The target is a DUF7668 domain-containing protein from Stenotrophomonas: MVRKDLHNETAVDDAFRPTLTWMADEIAAGRAPRASNVRLRTADTWDVIVDIVEDYGETLVSLPEAAWATSVSHWMGGHWHVLVDLYTAAEGQSDLVMDVSIAETEAGFEYILHLVYVP

The starting binder is this nanobody, numbered sequentially: EVQLVESGGGLVQPGGSLRLSCAASGFDFNDYVMSWVRQAPGKGLEWVATIYPVGDFTDYVDSVKGRFTISRDNAKKSLYLQMNSLRAEDTAVYYCAKGLSLRLWEESRGQGTLVTVSS

Structure prediction before any mutation:
Amino acid sequence: MVRKDLHNETAVDDAFRPTLTWMADEIAAGRAPRASNVRLRTADTWDVIVDIVEDYGETLVSLPEAAWATSVSHWMGGHWHVLVDLYTAAEGQSDLVMDVSIAETEAGFEYILHLVYVP
Amino acid sequence: EVQLVESGGGLVQPGGSLRLSCAASGFDFNDYVMSWVRQAPGKGLEWVATIYPVGDFTDYVDSVKGRFTISRDNAKKSLYLQMNSLRAEDTAVYYCAKGLSLRLWEESRGQGTLVTVSS
Repeated sequence: MVRKDLHNETAVDDAFRPTLTWMADEIAAGRAPRASNVRLRTADTWDVIVDIVEDYGETLVSLPEAAWATSVSHWMGGHWHVLVDLYTAAEGQSDLVMDVSIAETEAGFEYILHLVYVP
Repeated sequence: EVQLVESGGGLVQPGGSLRLSCAASGFDFNDYVMSWVRQAPGKGLEWVATIYPVGDFTDYVDSVKGRFTISRDNAKKSLYLQMNSLRAEDTAVYYCAKGLSLRLWEESRGQGTLVTVSS
């Protein structure tokens, strides 16, 4: 069961990790992560993300298992707000996070990519 | 060194309003996600509201939606929380925080301002 605890910052639930990994891989490949259950917050979100990642200046890579030791989740009463630590070739763990809202649906979960940024 | 100083707390009756302020220094305020986090007596930390630097995007814990409004003034390097229709369960110490995570919490928060909602 995915944790719903308003008073704690928690690890990212195992149920979310496959989709979040796929999203991070798409971003690293220079593609906006879109699927039936994955969307961007606004029409402009991807362009903003591209600019931030380019300004950051390091090459994103796939998430290692270590990403889940530091990535965090907050239950907000009706959705999870998740920060996934992104990795670069030069740095390992970068200063960039992938910021995602996750809501339960009857079919599973819906993911909304808010932004990639230095928190 | 991050410095955040909250003010505006006090005693208020249910249904009343308060406006919290946070003065920021020691970092580039305009580039960061900022949050209000509260701690009720004997409880853990609860993420109340978040405001992004890009596009004035905000997120709230469900229990305060429609009652609280987070805002920022980048010229004054200040963060605000307008709290309307206050309820007893809003009683807490309210912290201004840089970011959206408990990483470096002690270094990323102010000292807090107490809000007491009581008849």

Every structure and binding outcome here comes from computation, not measurement.

Problem: Binder Phe57, in CDR2, rests against target Arg41 and His114. Is p.Phe57Trp predicted to bind better than, worse than, or the same as the start?

Solution: Worse. Tryptophan keeps both partners, but contacts with target His74, Tyr117 and Pro119 disappear, suggesting that its bulk nudges the binder out of place.

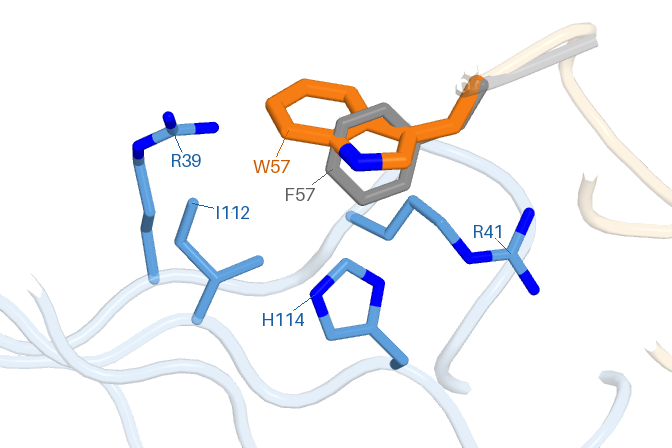
The change p.Phe57Trp, old binder overlaid on the new pose, with the old side chain gray, the new orange, and target residues including Arg41 and His114 blue. In every panel, a dashed line is a polar contact in that particular model; some don't hold up in repeat predictions, and the text doesn't count them.

Problem: Binder Leu100, in CDR3, contacts target His81 and Leu83. Would p.Leu100Ala be worth keeping?

Solution: Yes, predicted binding improves greatly, making this the running best. Alanine only grazes those residues, while binder Val54 and Asp59 settle against target Leu115 and His79, respectively. Leucine probably crowds this spot.

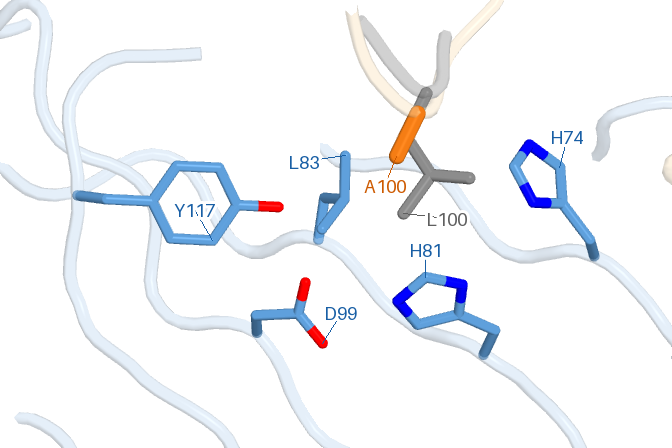
The change p.Leu100Ala near target His74, His81 and Leu83.

Problem: In the binder's CDR2, Gly55 has no stable partner and Phe57 touches target Arg41. Would p.Gly55Asn with p.Phe57Ile disrupt binding?

Solution: Yes, modelled binding weakens. Asn55 brushes the target around Asp44, and Ile57 meets target Arg41 and Thr42. Binder Asp62 loses its hydrogen bond to target Gly78, a possible cost attributable to neither change alone.

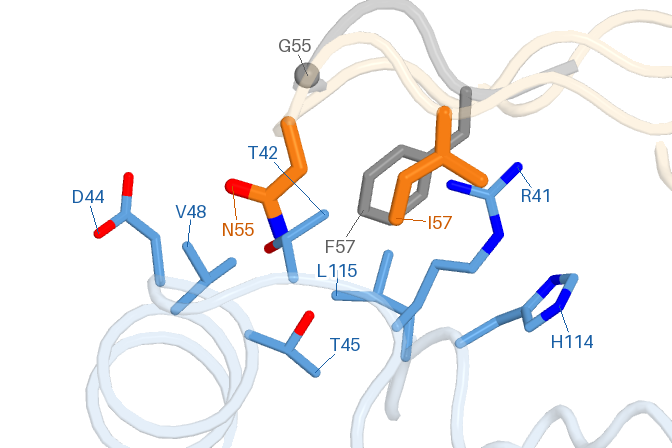
The changes p.Gly55Asn and p.Phe57Ile near target Arg41, Thr42 and Asp44.

Problem: Binder Tyr32, in CDR1, lies against target Pro119. Binder Arg103, in CDR3, forms a salt bridge with target Asp85 and hydrogen-bonds to the target's Thr70 backbone. True or false: p.Tyr32Asn with p.Arg103Lys roughly matches the running best?

Solution: True, predicted binding is about equal, and neither is kept. Asn32 skims Pro119, while Lys103 preserves the salt bridge, which may matter more than the lost hydrogen bond.

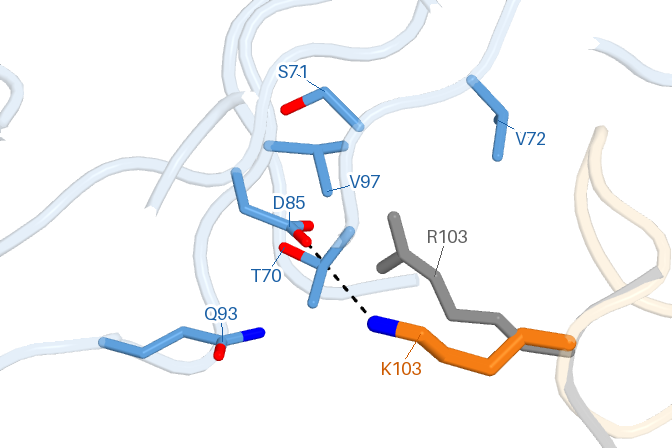
The change p.Arg103Lys near target Thr70 and Asp85.

Problem: What does p.Tyr32His, replacing the binder ring beside target Pro119, do to engagement?

Solution: Much weaker engagement is expected. Histidine makes only glancing contact with target Val118 and Pro119. Its smaller, more polar ring may cover proline poorly, though that hardly explains so large a drop when the Asn32 variant holds up.

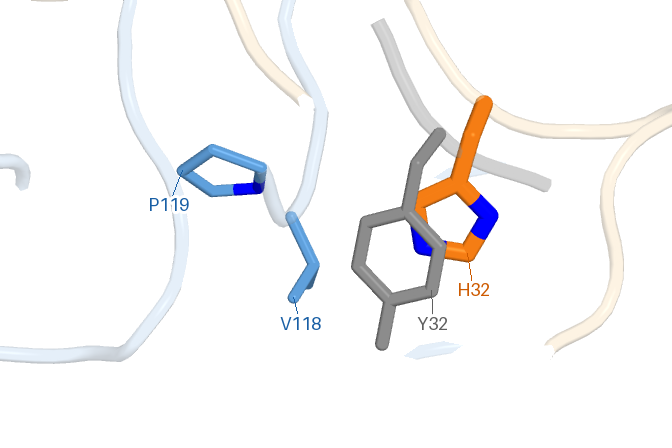
The change p.Tyr32His near target Val118 and Pro119.

Problem: Binder Leu102, in CDR3, touches target Glu9 and hydrogen-bonds to it through the backbone. Can p.Leu102Arg outdo the running best?

Solution: No, predicted binding falls far short. Arginine retains Glu9 and bonds to the target's His7 backbone, but binder Trp47 loses its hydrogen bond to target His74. Accommodating the long, charged side chain may strain the fit.

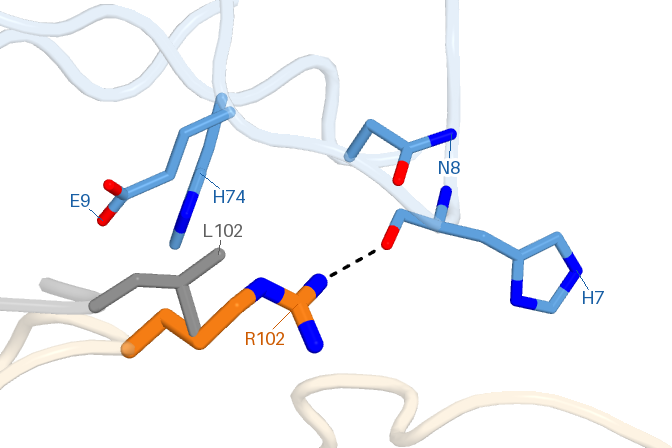
The change p.Leu102Arg near target His7 and Glu9.

Problem: Binder Tyr32 touches target Pro119, whereas binder Gly55 and CDR3's Glu106 lack stable partners. Is p.Tyr32His with p.Gly55Asn and p.Glu106Arg better than the running best, worse, or the same?

Solution: Far worse in the predictions. His32 and Asn55 touch the target only faintly, and Arg106 finds no partner. Binder Trp47 trades target His74 for His79, which may contribute, although p.Tyr32His alone is already costly.

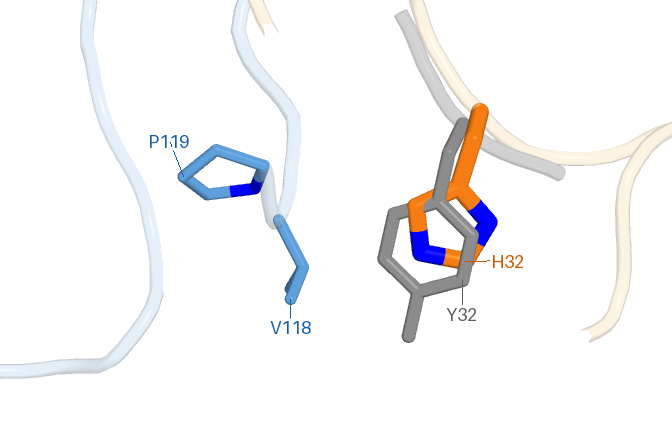
The change p.Tyr32His beside target Val118 and Pro119.

Problem: Binder Asp28, in CDR1, makes no lasting target contact. Would p.Asp28Thr be worth adopting?

Solution: Not especially; computed binding hardly moves, so Asp28 stays. Threonine is equally unengaged, presumably because this position lies outside the interface.

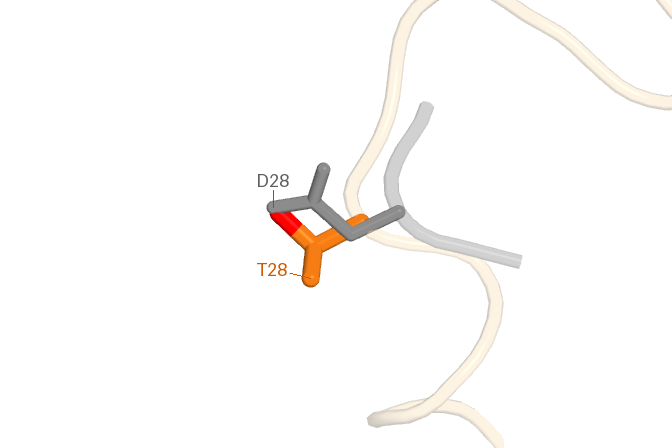
The change p.Asp28Thr, with no target residue close enough to draw.

Problem: Binder Tyr32 and Phe57 meet target Pro119 and Arg41, respectively. Would p.Tyr32Asn with p.Phe57Trp disrupt binding?

Solution: Yes, predicted binding suffers badly. Asn32 grazes Pro119, and Trp57 contacts target Arg41 and His114. Binder Trp47 and Tyr52 lose their respective hydrogen bonds to target His74 and His114, suggesting poorer overall seating.

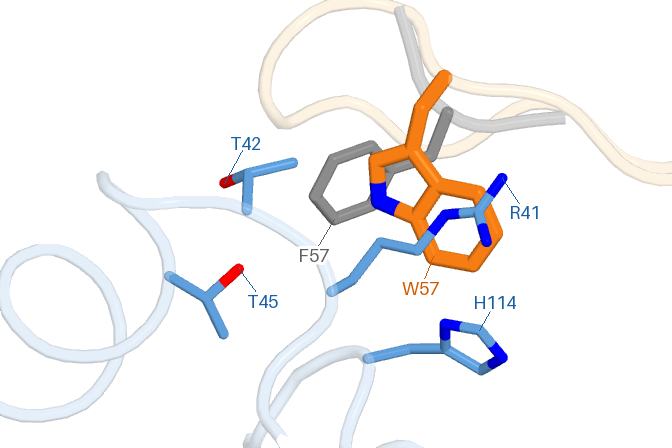
The change p.Phe57Trp near target Arg41 and His114.

Problem: Binder Arg103 holds target Asp85 and Thr70. True or false: p.Arg103His leaves modelled binding about equal?

Solution: False; it is much weaker. Histidine, shorter and mostly uncharged, finds no stable partner. Losing the salt bridge probably hurts here, as may losing binder Trp47's hydrogen bond to target His74.

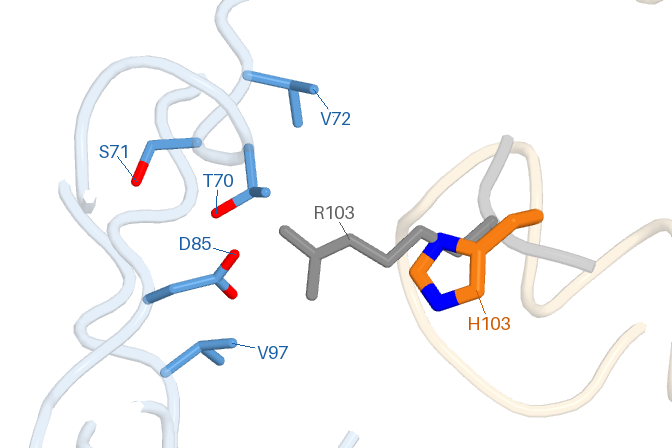
The change p.Arg103His near target Thr70 and Asp85.

Problem: In the binder's CDR2, Pro53 has no lasting partner and Phe57 touches target Arg41. What follows from p.Pro53Phe with p.Phe57Trp?

Solution: Little change in engagement is predicted, and neither is kept. Phe53 reaches target Ile52, Leu115 and Tyr117, while Trp57 stays against Arg41. The new hydrophobic contacts may offset tryptophan's earlier penalty.

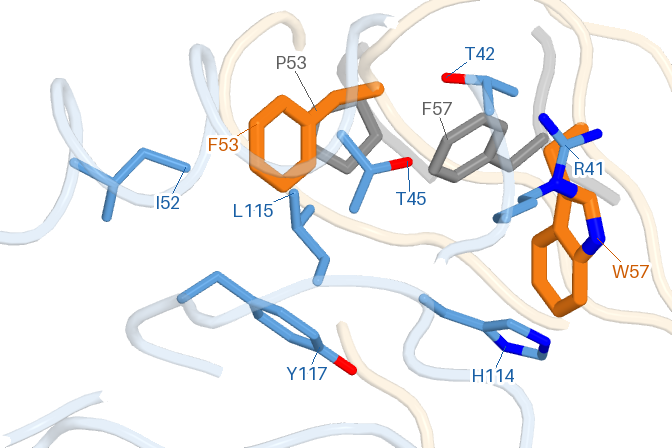
The changes p.Pro53Phe and p.Phe57Trp near target Arg41, Ile52 and Tyr117.

Problem: Neither Pro53 nor Gly55 of the binder engages the target consistently. Can p.Pro53Phe with p.Gly55Asn beat the running best?

Solution: Yes, predicted binding improves, and both carry forward. Phe53 nestles against target Ile52, Leu115 and Tyr117, Asn55 brushes the target around Thr42, and binder Val54 gains target Val48. Covering that hydrophobic patch with an aromatic ring plausibly helps, though neither change is tested alone.

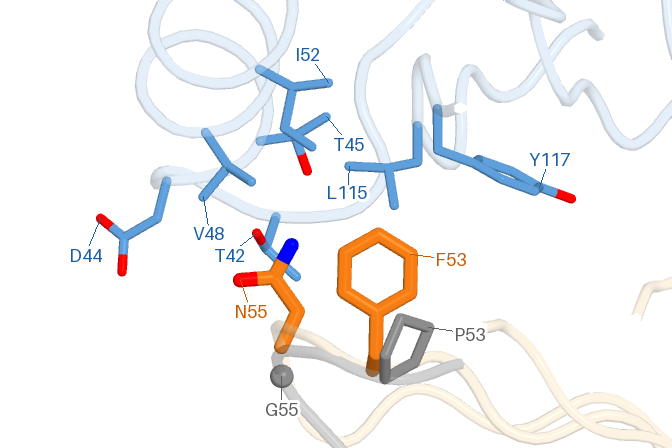
The changes p.Pro53Phe and p.Gly55Asn near target Thr42, Ile52, Leu115 and Tyr117.

Problem: Binder Tyr32 still lies against target Pro119. On this running best, is p.Tyr32His better, worse, or the same?

Solution: About the same by prediction, so tyrosine stays. Histidine again skims target Val118 and Pro119. Perhaps the remodelled CDR2 makes the binder less dependent on this contact.

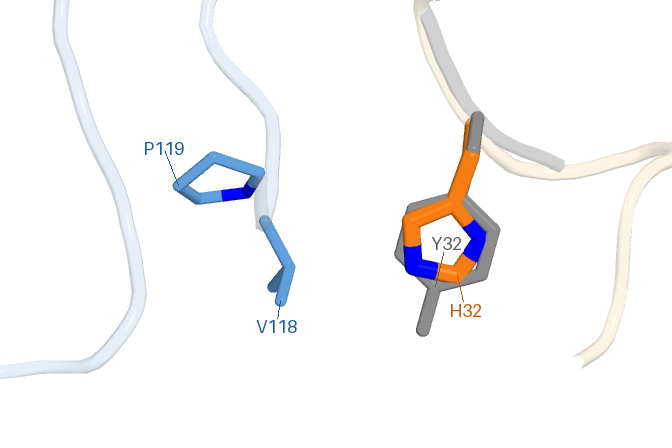
The change p.Tyr32His alongside target Val118 and Pro119.

Problem: Binder Arg103 still bonds to target Asp85 and Thr70. Would p.Arg103Ser be worth keeping?

Solution: No, computed binding declines. Serine merely grazes target Glu9. Binder Leu104 gains target Pro119, apparently too little to replace arginine's bonds in this setting.

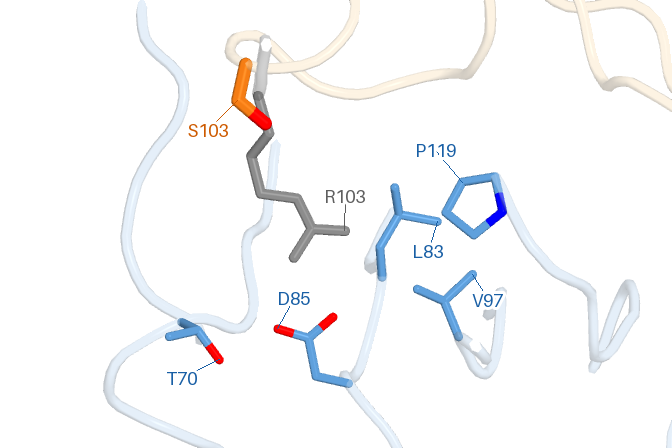
The change p.Arg103Ser near target Thr70, Asp85 and Pro119.

Problem: Binder Tyr32 touches target Pro119, binder Phe57 meets target Arg41 and His114, and binder Arg103 holds target Thr70 and Asp85. Would combining p.Tyr32His, p.Phe57Ile and p.Arg103Ser disrupt binding?

Solution: No, it enhances predicted binding, and all three join the running best. Ile57 contacts target Arg41 and Thr42, His32 skims Pro119, and Ser103 has no stable partner. Binder Trp47 regains its hydrogen bond to target His74, while binder Thr50 and Leu104 pick up target His81 and Pro119, respectively. Together, the smaller side chains may let the binder settle better.

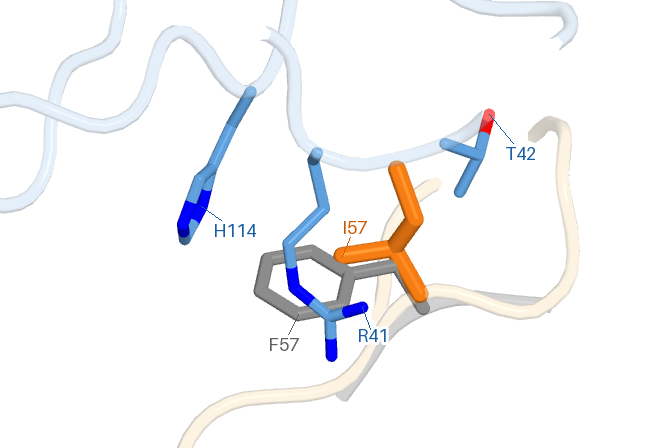
The change p.Phe57Ile near target Arg41, Thr42 and His114.

Problem: Binder Asn55 now hydrogen-bonds to target Thr42, and binder Ile57 touches target Arg41 and Thr42. True or false: p.Asn55Glu with p.Ile57Leu ties the running best?

Solution: True, modelled binding is similar, and neither is adopted. Leu57 contacts target Arg41 and His114. Glu55 keeps the hydrogen bond and touches target Asp44, where like-charge repulsion may cancel any gain.

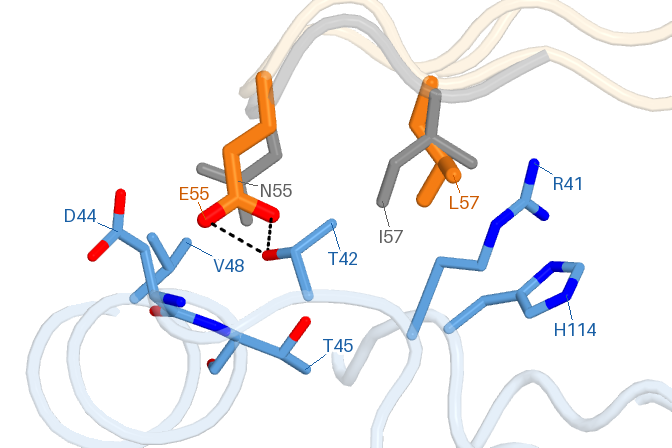
The changes p.Asn55Glu and p.Ile57Leu near target Arg41, Thr42 and Asp44.

Problem: Binder Val33, in CDR1, touches target Tyr117; binder Ile57 meets target Arg41 and Thr42; and binder Ser101, in CDR3, grazes target Glu9, Val72, His74 and Leu83. What follows from combining p.Val33Trp, p.Ile57Glu and p.Ser101Leu?

Solution: Far weaker engagement is predicted. Trp33 hydrogen-bonds to Tyr117, Glu57 forms a salt bridge with Arg41, and Leu101 presses against target His74, His81 and Leu83. Yet the binder shifts, its Trp47 leaving target His74 and its Gly44 losing a backbone hydrogen bond to target His7. The added bulk may force that move.

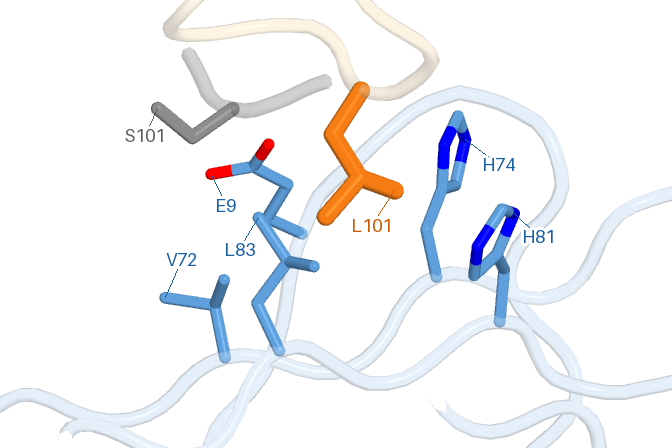
The change p.Ser101Leu near target His74, His81 and Leu83.

The overall best carries p.Tyr32His, p.Pro53Phe, p.Gly55Asn, p.Phe57Ile, p.Leu100Ala and p.Arg103Ser. It has a confidently modelled interface and is predicted to bind far better than the start: EVQLVESGGGLVQPGGSLRLSCAASGFDFNDHVMSWVRQAPGKGLEWVATIYFVNDITDYVDSVKGRFTISRDNAKKSLYLQMNSLRAEDTAVYYCAKGASLSLWEESRGQGTLVTVSS

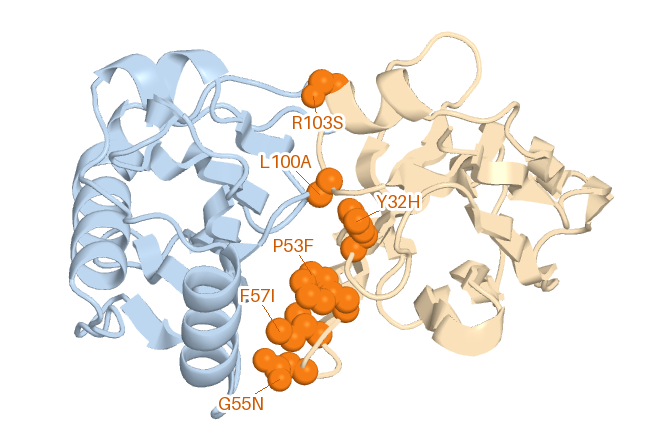
The final complex, target pale blue and binder pale orange, with side chains that differ from the start as orange spheres.

Against this target, the predictions favor a small residue at binder position 100 and a largely hydrophobic CDR2 surface: Phe53 and Val54 cover target Val48, Ile52, Leu115 and Tyr117, with medium-sized Ile57 beside target Arg41. Polar groups complete the fit, with binder Tyr52 hydrogen-bonding to target His81, Asp99 and His114, binder Asn55 to target Thr42, and binder Asp59 to target His79. They also favor preserving framework Trp47 against target His74, along with the backbone bonds from binder Asp62 and Leu102 to target Met76 and Glu9, respectively.

The predictions disfavor binder tryptophan at 57, arginine at 102, and the combination of Trp33, Glu57 and Leu101. A positive charge at binder position 103 appears useful when that position changes alone, yet becomes dispensable alongside His32 and Ile57, so each change is best judged in the company of the others.